# Reshaping a minibinder against a Mesorhizobium transcriptional regulator

A tryptophan, the only one in the target sequence, lay at one end of a largely helical binding site on a transcriptional regulator from Mesorhizobium. An 89-residue minibinder was modelled against this site. All structures and binding effects described here were computed, and none was measured.

Target sequence: MATDIGSDVKPDKISLRPVIGLTEGLSKGDLEQITIEAIRTHRRLRDAADTRCEEWRQTLSTEALDTVGPARIAYVVAMIEMHAQQAALSTLLDLLGHVPSVPAD

Starting binder: SKVEDLSAEEFFERVEKIYALAGIISPIPEAASEEAKEELKSLMREVGFSEKEVEKIFSGDESKIFKVVSRKLDEIIDEFYAKRRKKNQ

The predicted pose of the binder on its target:
Amino acid sequence: MATDIGSDVKPDKISLRPVIGLTEGLSKGDLEQITIEAIRTHRRLRDAADTRCEEWRQTLSTEALDTVGPARIAYVVAMIEMHAQQAALSTLLDLLGHVPSVPAD
Amino acid sequence: SKVEDLSAEEFFERVEKIYALAGIISPIPEAASEEAKEELKSLMREVGFSEKEVEKIFSGDESKIFKVVSRKLDEIIDEFYAKRRKKNQ
């Protein structure tokens, strides 16, 4: 009999965190596929944020350092998107328990 | 040692802070406080960057800190889970 720690609880722990709740009951293979796609998304968002950073830095030659313009806003948005997605990816990695190999695109 | 004692939650909390600080510093490194830079270095050490890696990253082009750190974090995360697998049950 498998012994589970700290579990006198019947299955009333439905997670309201979307990643955990939506992935409940998926096979390890399906969870791995979802995680691989999340890794690809993270890389894309990371690269996009890097591009927006360079574009913002280019505006500094014609604007004051504390100026809030379209390039700075685009960078902030890209960073928010990357951070939000990274949180989901971190949860998927913890659920999976390892970092899967990402096949070449 | 220290990184091996972190839970996954504690580890990723630090990863998130590293991304945030690197993202604040890189666009205008000359405007970032030394306190912010030292905090980033401390967090990098806590998740497994070596002192040599930290020194190399900060001695280079600081506008590239986000790019370099974010790529290295892939390896750091791999190592974190590799160590947890080695810690058998």

The binder met the target with helix 1, helix 4 and a loop. Each candidate carried one substitution in the binder and was compared with the template, the best design up to that point.

## 1. Y to K at position 19

Basically, Y to K at position 19 pushed predicted binding upward. In binder helix 1, Y19 had hydrogen-bonded to target H42 and rested against H42, M82 and Q86. Lysine kept the H42 bond and the M82 contact and added a hydrogen bond to Q86. Its slender, flexible chain may have suited a spot with both nonpolar and polar partners.

Elsewhere, binder F66 gained contact with target D50, while binder S70 lost its backbone hydrogen bond to target R46 and binder D78 left target V99. This candidate became the template.

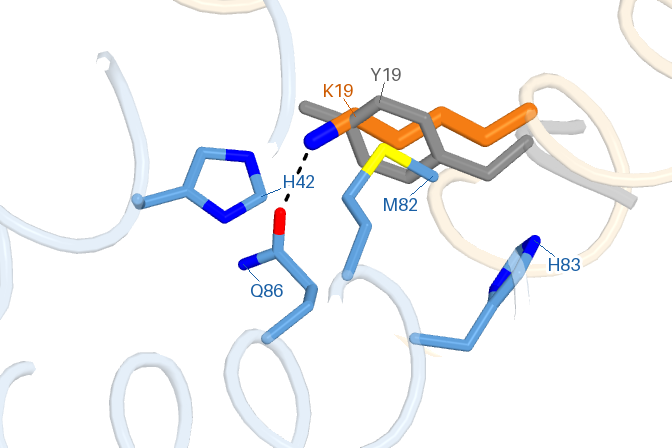
Y to K at position 19 near target H42, M82, H83 and Q86, with the old side chain in gray, the new one in orange and target residues in blue. Each close-up shows one of several predicted models, with close polar atoms joined by dashes; the text goes by what most predictions agree on, which may be fewer bonds.

## 2. E to S at position 16

For predicted binding to the target, E to S at position 16 was inconsequential. This helix 1 glutamate had only grazed target H83, and serine brushed H83 and Q86 just as lightly. Neither length nor charge seemed to matter at such a distance, and the template stayed as it was.

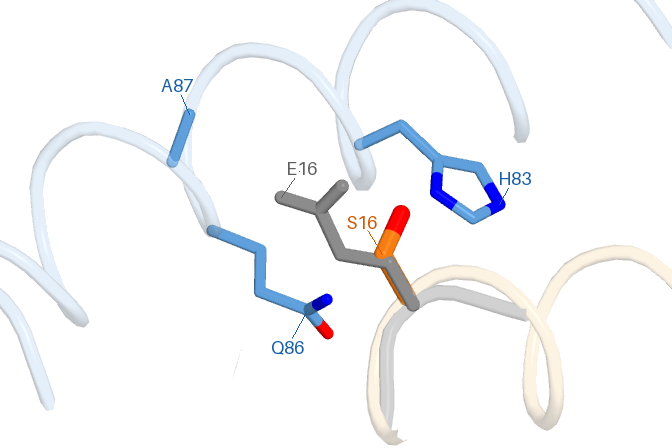
E to S at position 16, with target H83, Q86 and A87.

## 3. F to S at position 12

In silico, F to S at position 12 left affinity about the same. The F12 ring in helix 1 had lain against target S90 and L93, whereas serine hardly reached S90. Binder Y81 also lost its hydrogen bond to the backbone of target D94. Removing an aromatic contact often costs binding, but these contacts were apparently dispensable. The template kept F12.

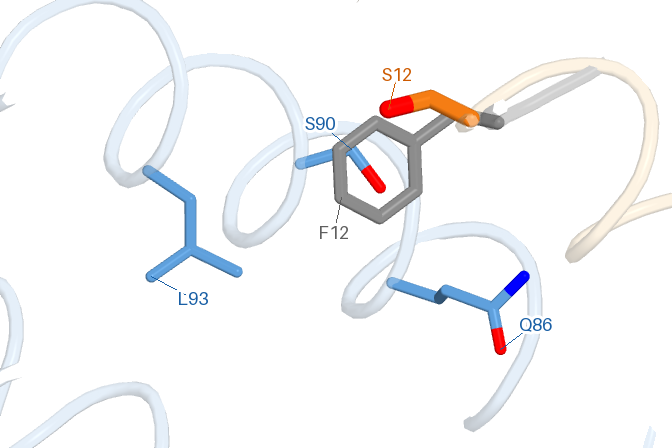
F to S at position 12, with target Q86, S90 and L93.

## 4. A to P at position 8

Basically, A to P at position 8 moved predicted binding in neither direction. Both residues touched target D94. Proline usually disturbs a helix, but near the start of helix 1 it probably had little backbone hydrogen bonding to disrupt. The substitution was not kept.

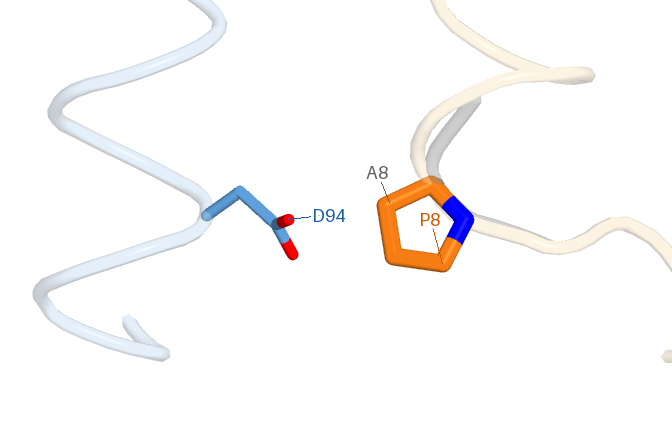
A to P at position 8, with target D94.

## 5. P to N at position 27

For binding to the target, P to N at position 27 was predicted to be very harmful. P27, in the binder loop, had nestled against target C53, W56 and Y75, with a backbone hydrogen bond to R57. The asparagine candidate could not be placed reliably on the target. Proline offered a rigid, nonpolar ring to an aromatic patch, and a polar, more flexible residue probably sacrificed both the fit and the loop's shape. P27 stayed.

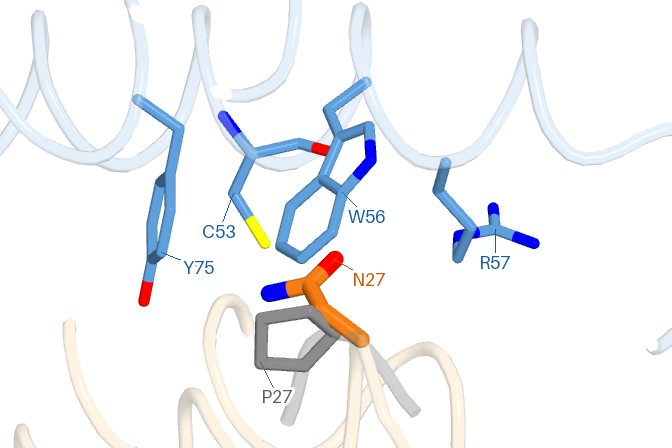
P to N at position 27, with target C53, W56, R57 and Y75.

## 6. Q to Y at position 89

In silico, Q to Y at position 89 did not appreciably alter affinity. Neither residue made lasting contact with the target from the binder's C-terminal tip, so the added ring had no evident partner. The template was unchanged.

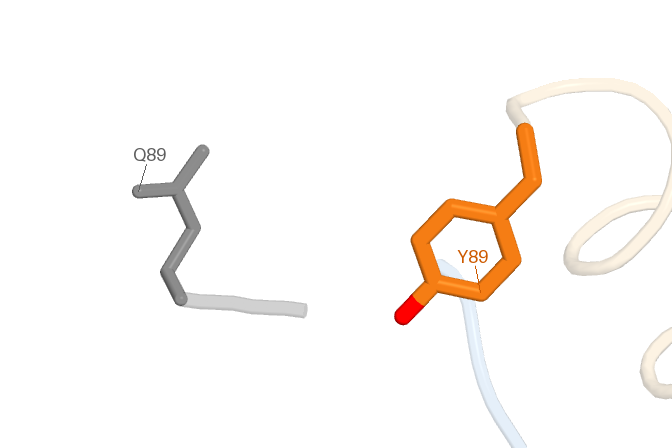
Q to Y at position 89, with the old binder laid onto the new pose and no target residue near enough to draw.

## 7. R to M at position 71

Basically, R to M at position 71 left predicted binding where it was. R71 in helix 4 had formed a salt bridge with target D47, but it also pressed against the positively charged target R46. Methionine only skimmed R46. Losing an attraction and a repulsion together may have evened out, and R71 remained.

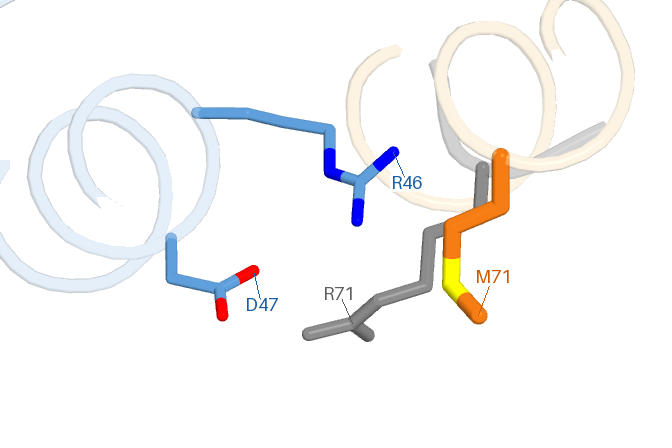
R to M at position 71, with target R46 and D47.

## 8. K to R at position 19

For predicted binding to the target, K to R at position 19 was very harmful. Like lysine, arginine hydrogen-bonded to target H42 and Q86 and touched M82, so the contacts did not explain the drop. Its broad guanidinium group may have fitted less comfortably than lysine's compact amine. Positive charge alone was evidently not enough, and K19 stayed.

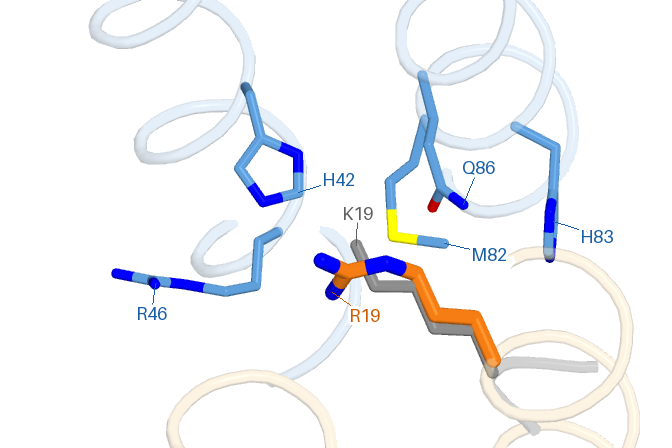
K to R at position 19, with target H42, R46, M82, H83 and Q86.

## 9. K to W at position 19

In silico, K to W at position 19 lowered affinity sharply. Tryptophan lay against target H42, M82 and Q86 but made neither of lysine's hydrogen bonds. In helix 4, binder F66 gained contact with target R46, while binder R71 parted from R46 and lost its salt bridge to D47. The bulky ring probably served the polar partners poorly and may have disturbed the neighboring helix. The template kept lysine.

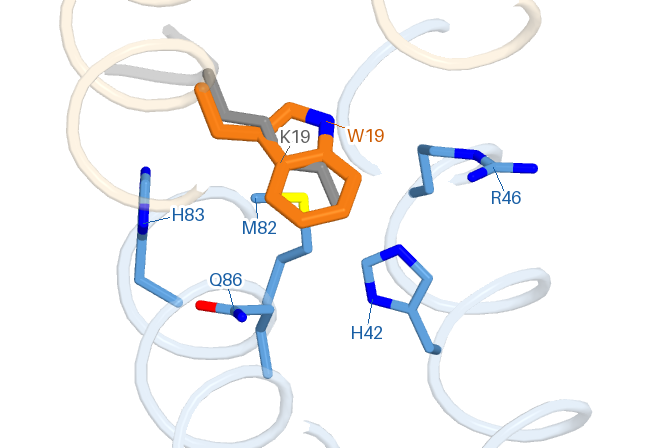
K to W at position 19, with target H42, R46, M82, H83 and Q86.

## 10. D to N at position 74

Basically, D to N at position 74 pushed predicted binding far downward. D74 in helix 4 had formed a salt bridge with target R46, and without it no dependable binding arrangement emerged. Asparagine has nearly the shape of aspartate but no charge, which pointed to the negative charge as the important feature. D74 was retained.

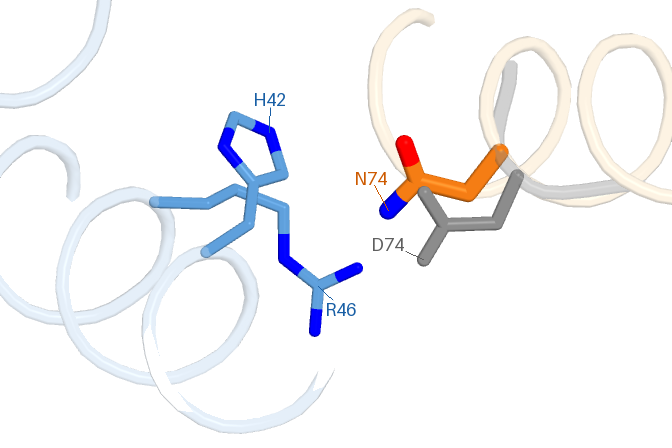
D to N at position 74, with the variant laid onto the earlier design's pose near target H42 and R46.

## 11. F to E at position 12

For binding to the target, F to E at position 12 was predicted to be severely harmful. Phenylalanine had covered target S90 and L93, and the glutamate candidate found no convincing placement. Since serine had been tolerated, loss of the ring was an unlikely explanation. More plausibly, a negative charge was unwelcome beside nonpolar L93, with the target's acidic D94 next door. The substitution was discarded.

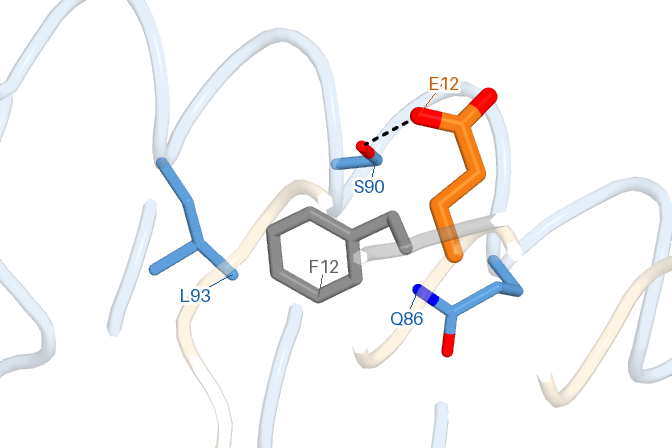
F to E at position 12, with target Q86, S90 and L93.

## 12. G to L at position 23

In silico, G to L at position 23 reduced affinity greatly. G23 in helix 1 had made a backbone hydrogen bond to target Y75, and with leucine the model could not settle on a trustworthy complex. Glycine lets a backbone approach its partner closely, so a branched side chain probably had no room here. G23 stayed.

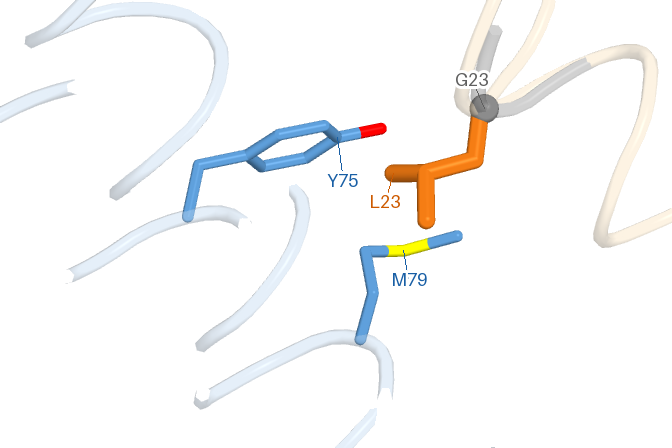
G to L at position 23, with the variant laid onto the earlier design's pose near target Y75 and M79.

## 13. Y to E at position 81

Basically, Y to E at position 81 sent predicted binding steeply downward. Y81 in helix 4 had spread across target L93, G97, H98 and V99 and hydrogen-bonded to the D94 backbone. Glutamate kept H98 and V99 and bonded to the V99 backbone instead, but no longer reached L93 or G97. Binder R71 also lost close contact with target R46. A smaller, charged group was probably a poor cover for this partly nonpolar surface, and Y81 remained.

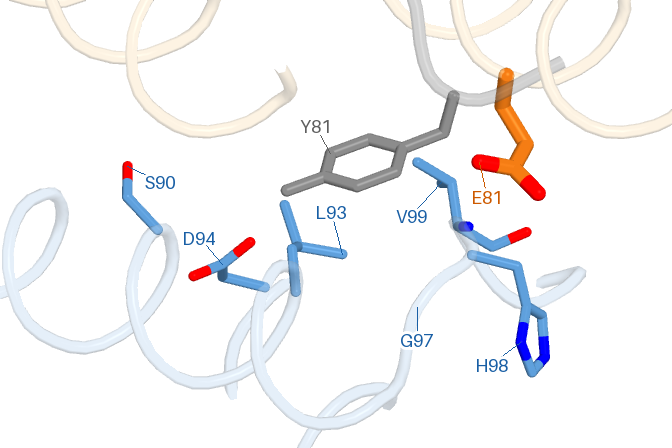
Y to E at position 81, with target S90, L93, D94, G97, H98 and V99.

## 14. P to G at position 29

For predicted binding to the target, P to G at position 29 was harmful. This loop proline had only just reached target R57, and glycine made no lasting contact. The wider changes were more telling: binder P27 lost its backbone hydrogen bond to R57, binder I28 left target L60, and binder K64 came near the like charge of R57. P29 probably helped by holding the loop in shape, and it was kept.

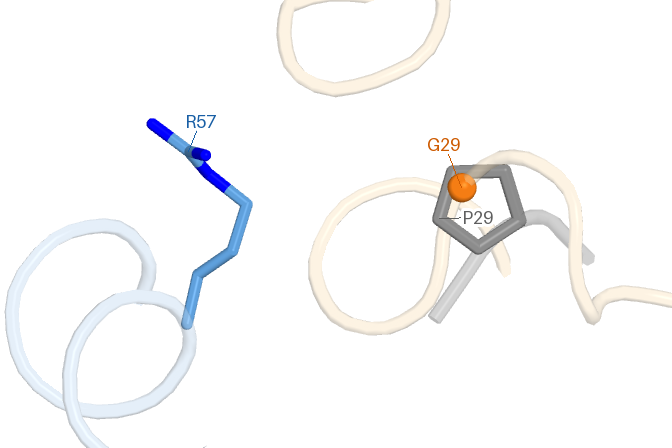
P to G at position 29, with target R57.

## 15. F to W at position 12

In silico, F to W at position 12 raised affinity. Tryptophan kept phenylalanine's contacts with target S90 and L93 and extended to Q86. Binder Y81 lost its hydrogen bond to the target D94 backbone and its contact with G97, yet the candidate still came out ahead.

Serine had matched phenylalanine and glutamate had fallen far behind, so this position seemed to accept uncharged residues while rewarding a ring large enough to reach Q86. This candidate, carrying W12 and K19, became the template.

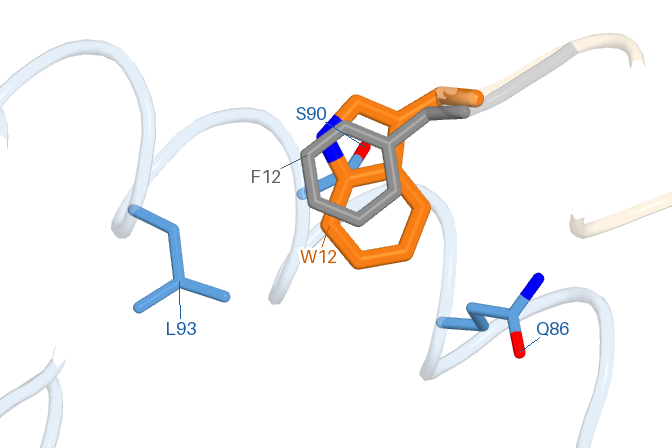
F to W at position 12, with target Q86, S90 and L93.

## 16. K to M at position 67

Basically, K to M at position 67 made no real difference to predicted binding. K67 in helix 4 had leaned on target D50 without forming a salt bridge, which may be why its charge was expendable. Methionine touched both D50 and R46. Binder F66 traded target A49 and D50 for R46, binder R71 eased away from R46, and binder Y81 regained target G97. The reshuffle brought no net gain and was not carried forward.

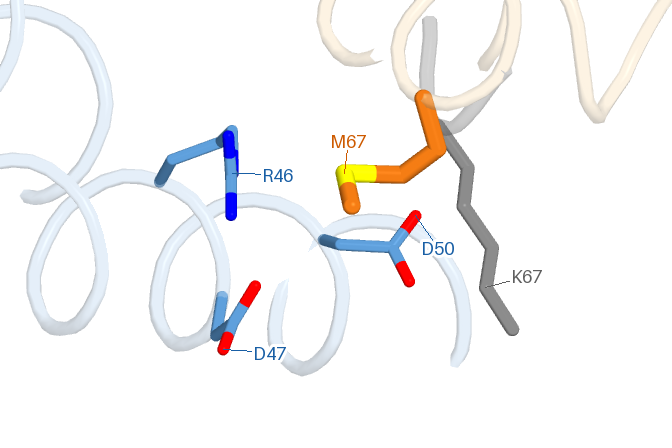
K to M at position 67, with target R46, D47 and D50.

## 17. D to K at position 78

For binding to the target, D to K at position 78 was predicted to be inconsequential. In this template, D78 of helix 4 again touched target V99, and lysine did likewise. With an uncharged partner, reversing the charge apparently mattered little, in contrast to merely neutralizing D74. The template kept D78.

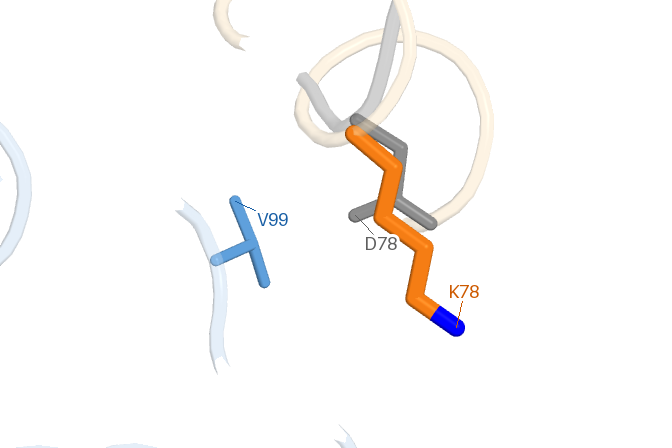
D to K at position 78, with target V99.

## 18. R to H at position 85

In silico, R to H at position 85 left affinity essentially unchanged. R85, late in helix 4, had rested against target H98, while the shorter histidine held no stable contact. This contact at the rim probably contributed little, and the template stood.

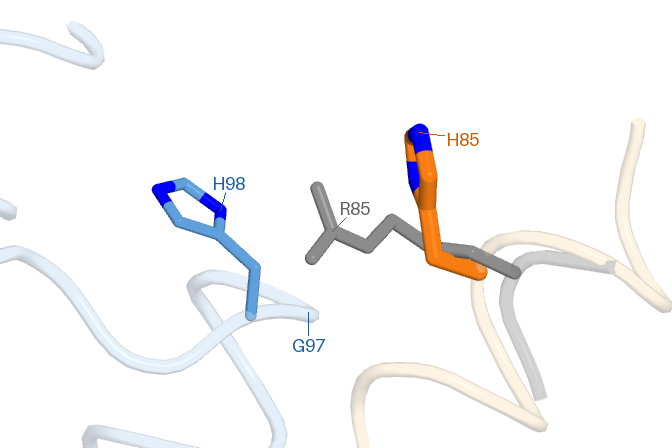
R to H at position 85, with target G97 and H98.

## 19. K to Y at position 19

Basically, K to Y at position 19 pushed predicted binding downward. The original tyrosine, now alongside W12, lay against target H42, M82, H83 and Q86 and hydrogen-bonded to H42, but lacked lysine's bond to Q86. Binder F66 gained contact with target R46, binder S70 recovered its backbone hydrogen bond to R46, and binder Y81 left target V99.

Touching more of the target did not compensate. The result agreed with candidate 1, although arginine had shown that the Q86 bond alone could not account for lysine's advantage. K19 stayed.

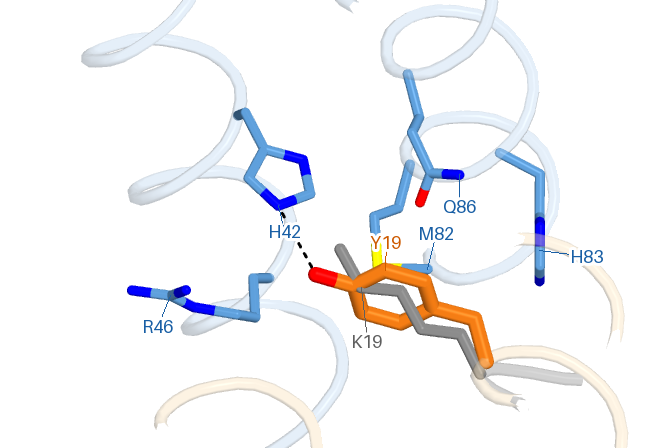
K to Y at position 19, with target H42, R46, M82, H83 and Q86.

## What the target wanted from a binder

The best design was candidate 15, which combined Y to K at position 19 with F to W at position 12. It was predicted to bind far better than the starting design, and its interface was modelled with confidence.

Final binder: SKVEDLSAEEFWERVEKIKALAGIISPIPEAASEEAKEELKSLMREVGFSEKEVEKIFSGDESKIFKVVSRKLDEIIDEFYAKRRKKNQ

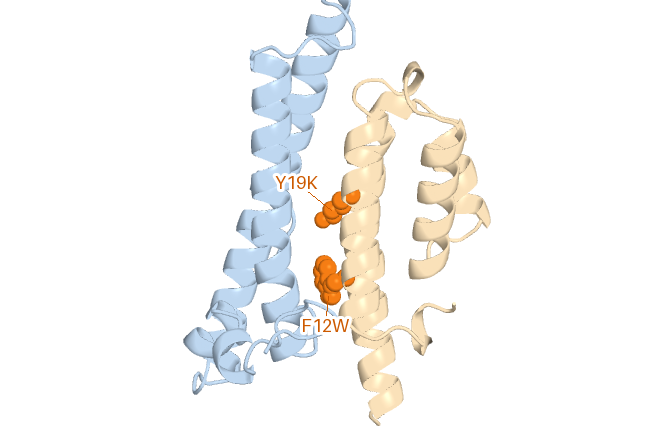
The whole final complex, with the target in pale blue, the binder in pale orange and the side chains that differ from the start as orange spheres.

In binder helix 1, the predictions favored a large, uncharged ring at position 12, spanning target Q86, S90 and L93. At position 19 they favored lysine, which crossed target M82 and hydrogen-bonded to H42 and Q86, and at position 23 a glycine that let the backbone meet target Y75. In the loop they favored proline at position 27, against target C53, W56 and Y75, with P29 as a likely brace.

In binder helix 4, they favored a negative charge at position 74 opposite target R46, and tyrosine at position 81 over target L93, H98 and V99. Binder I28 and F66 supplied further nonpolar contact and binder K64 paired with target E54, but these were never varied. Positions 8, 16, 67, 71, 78, 85 and 89 each tolerated the one substitution tried.

The changes to avoid, according to the predictions, were glutamate at position 12 or 81, arginine or the aromatics tried at position 19, bulk at position 23, asparagine or glycine in place of the respective loop prolines, and loss of the charge at position 74.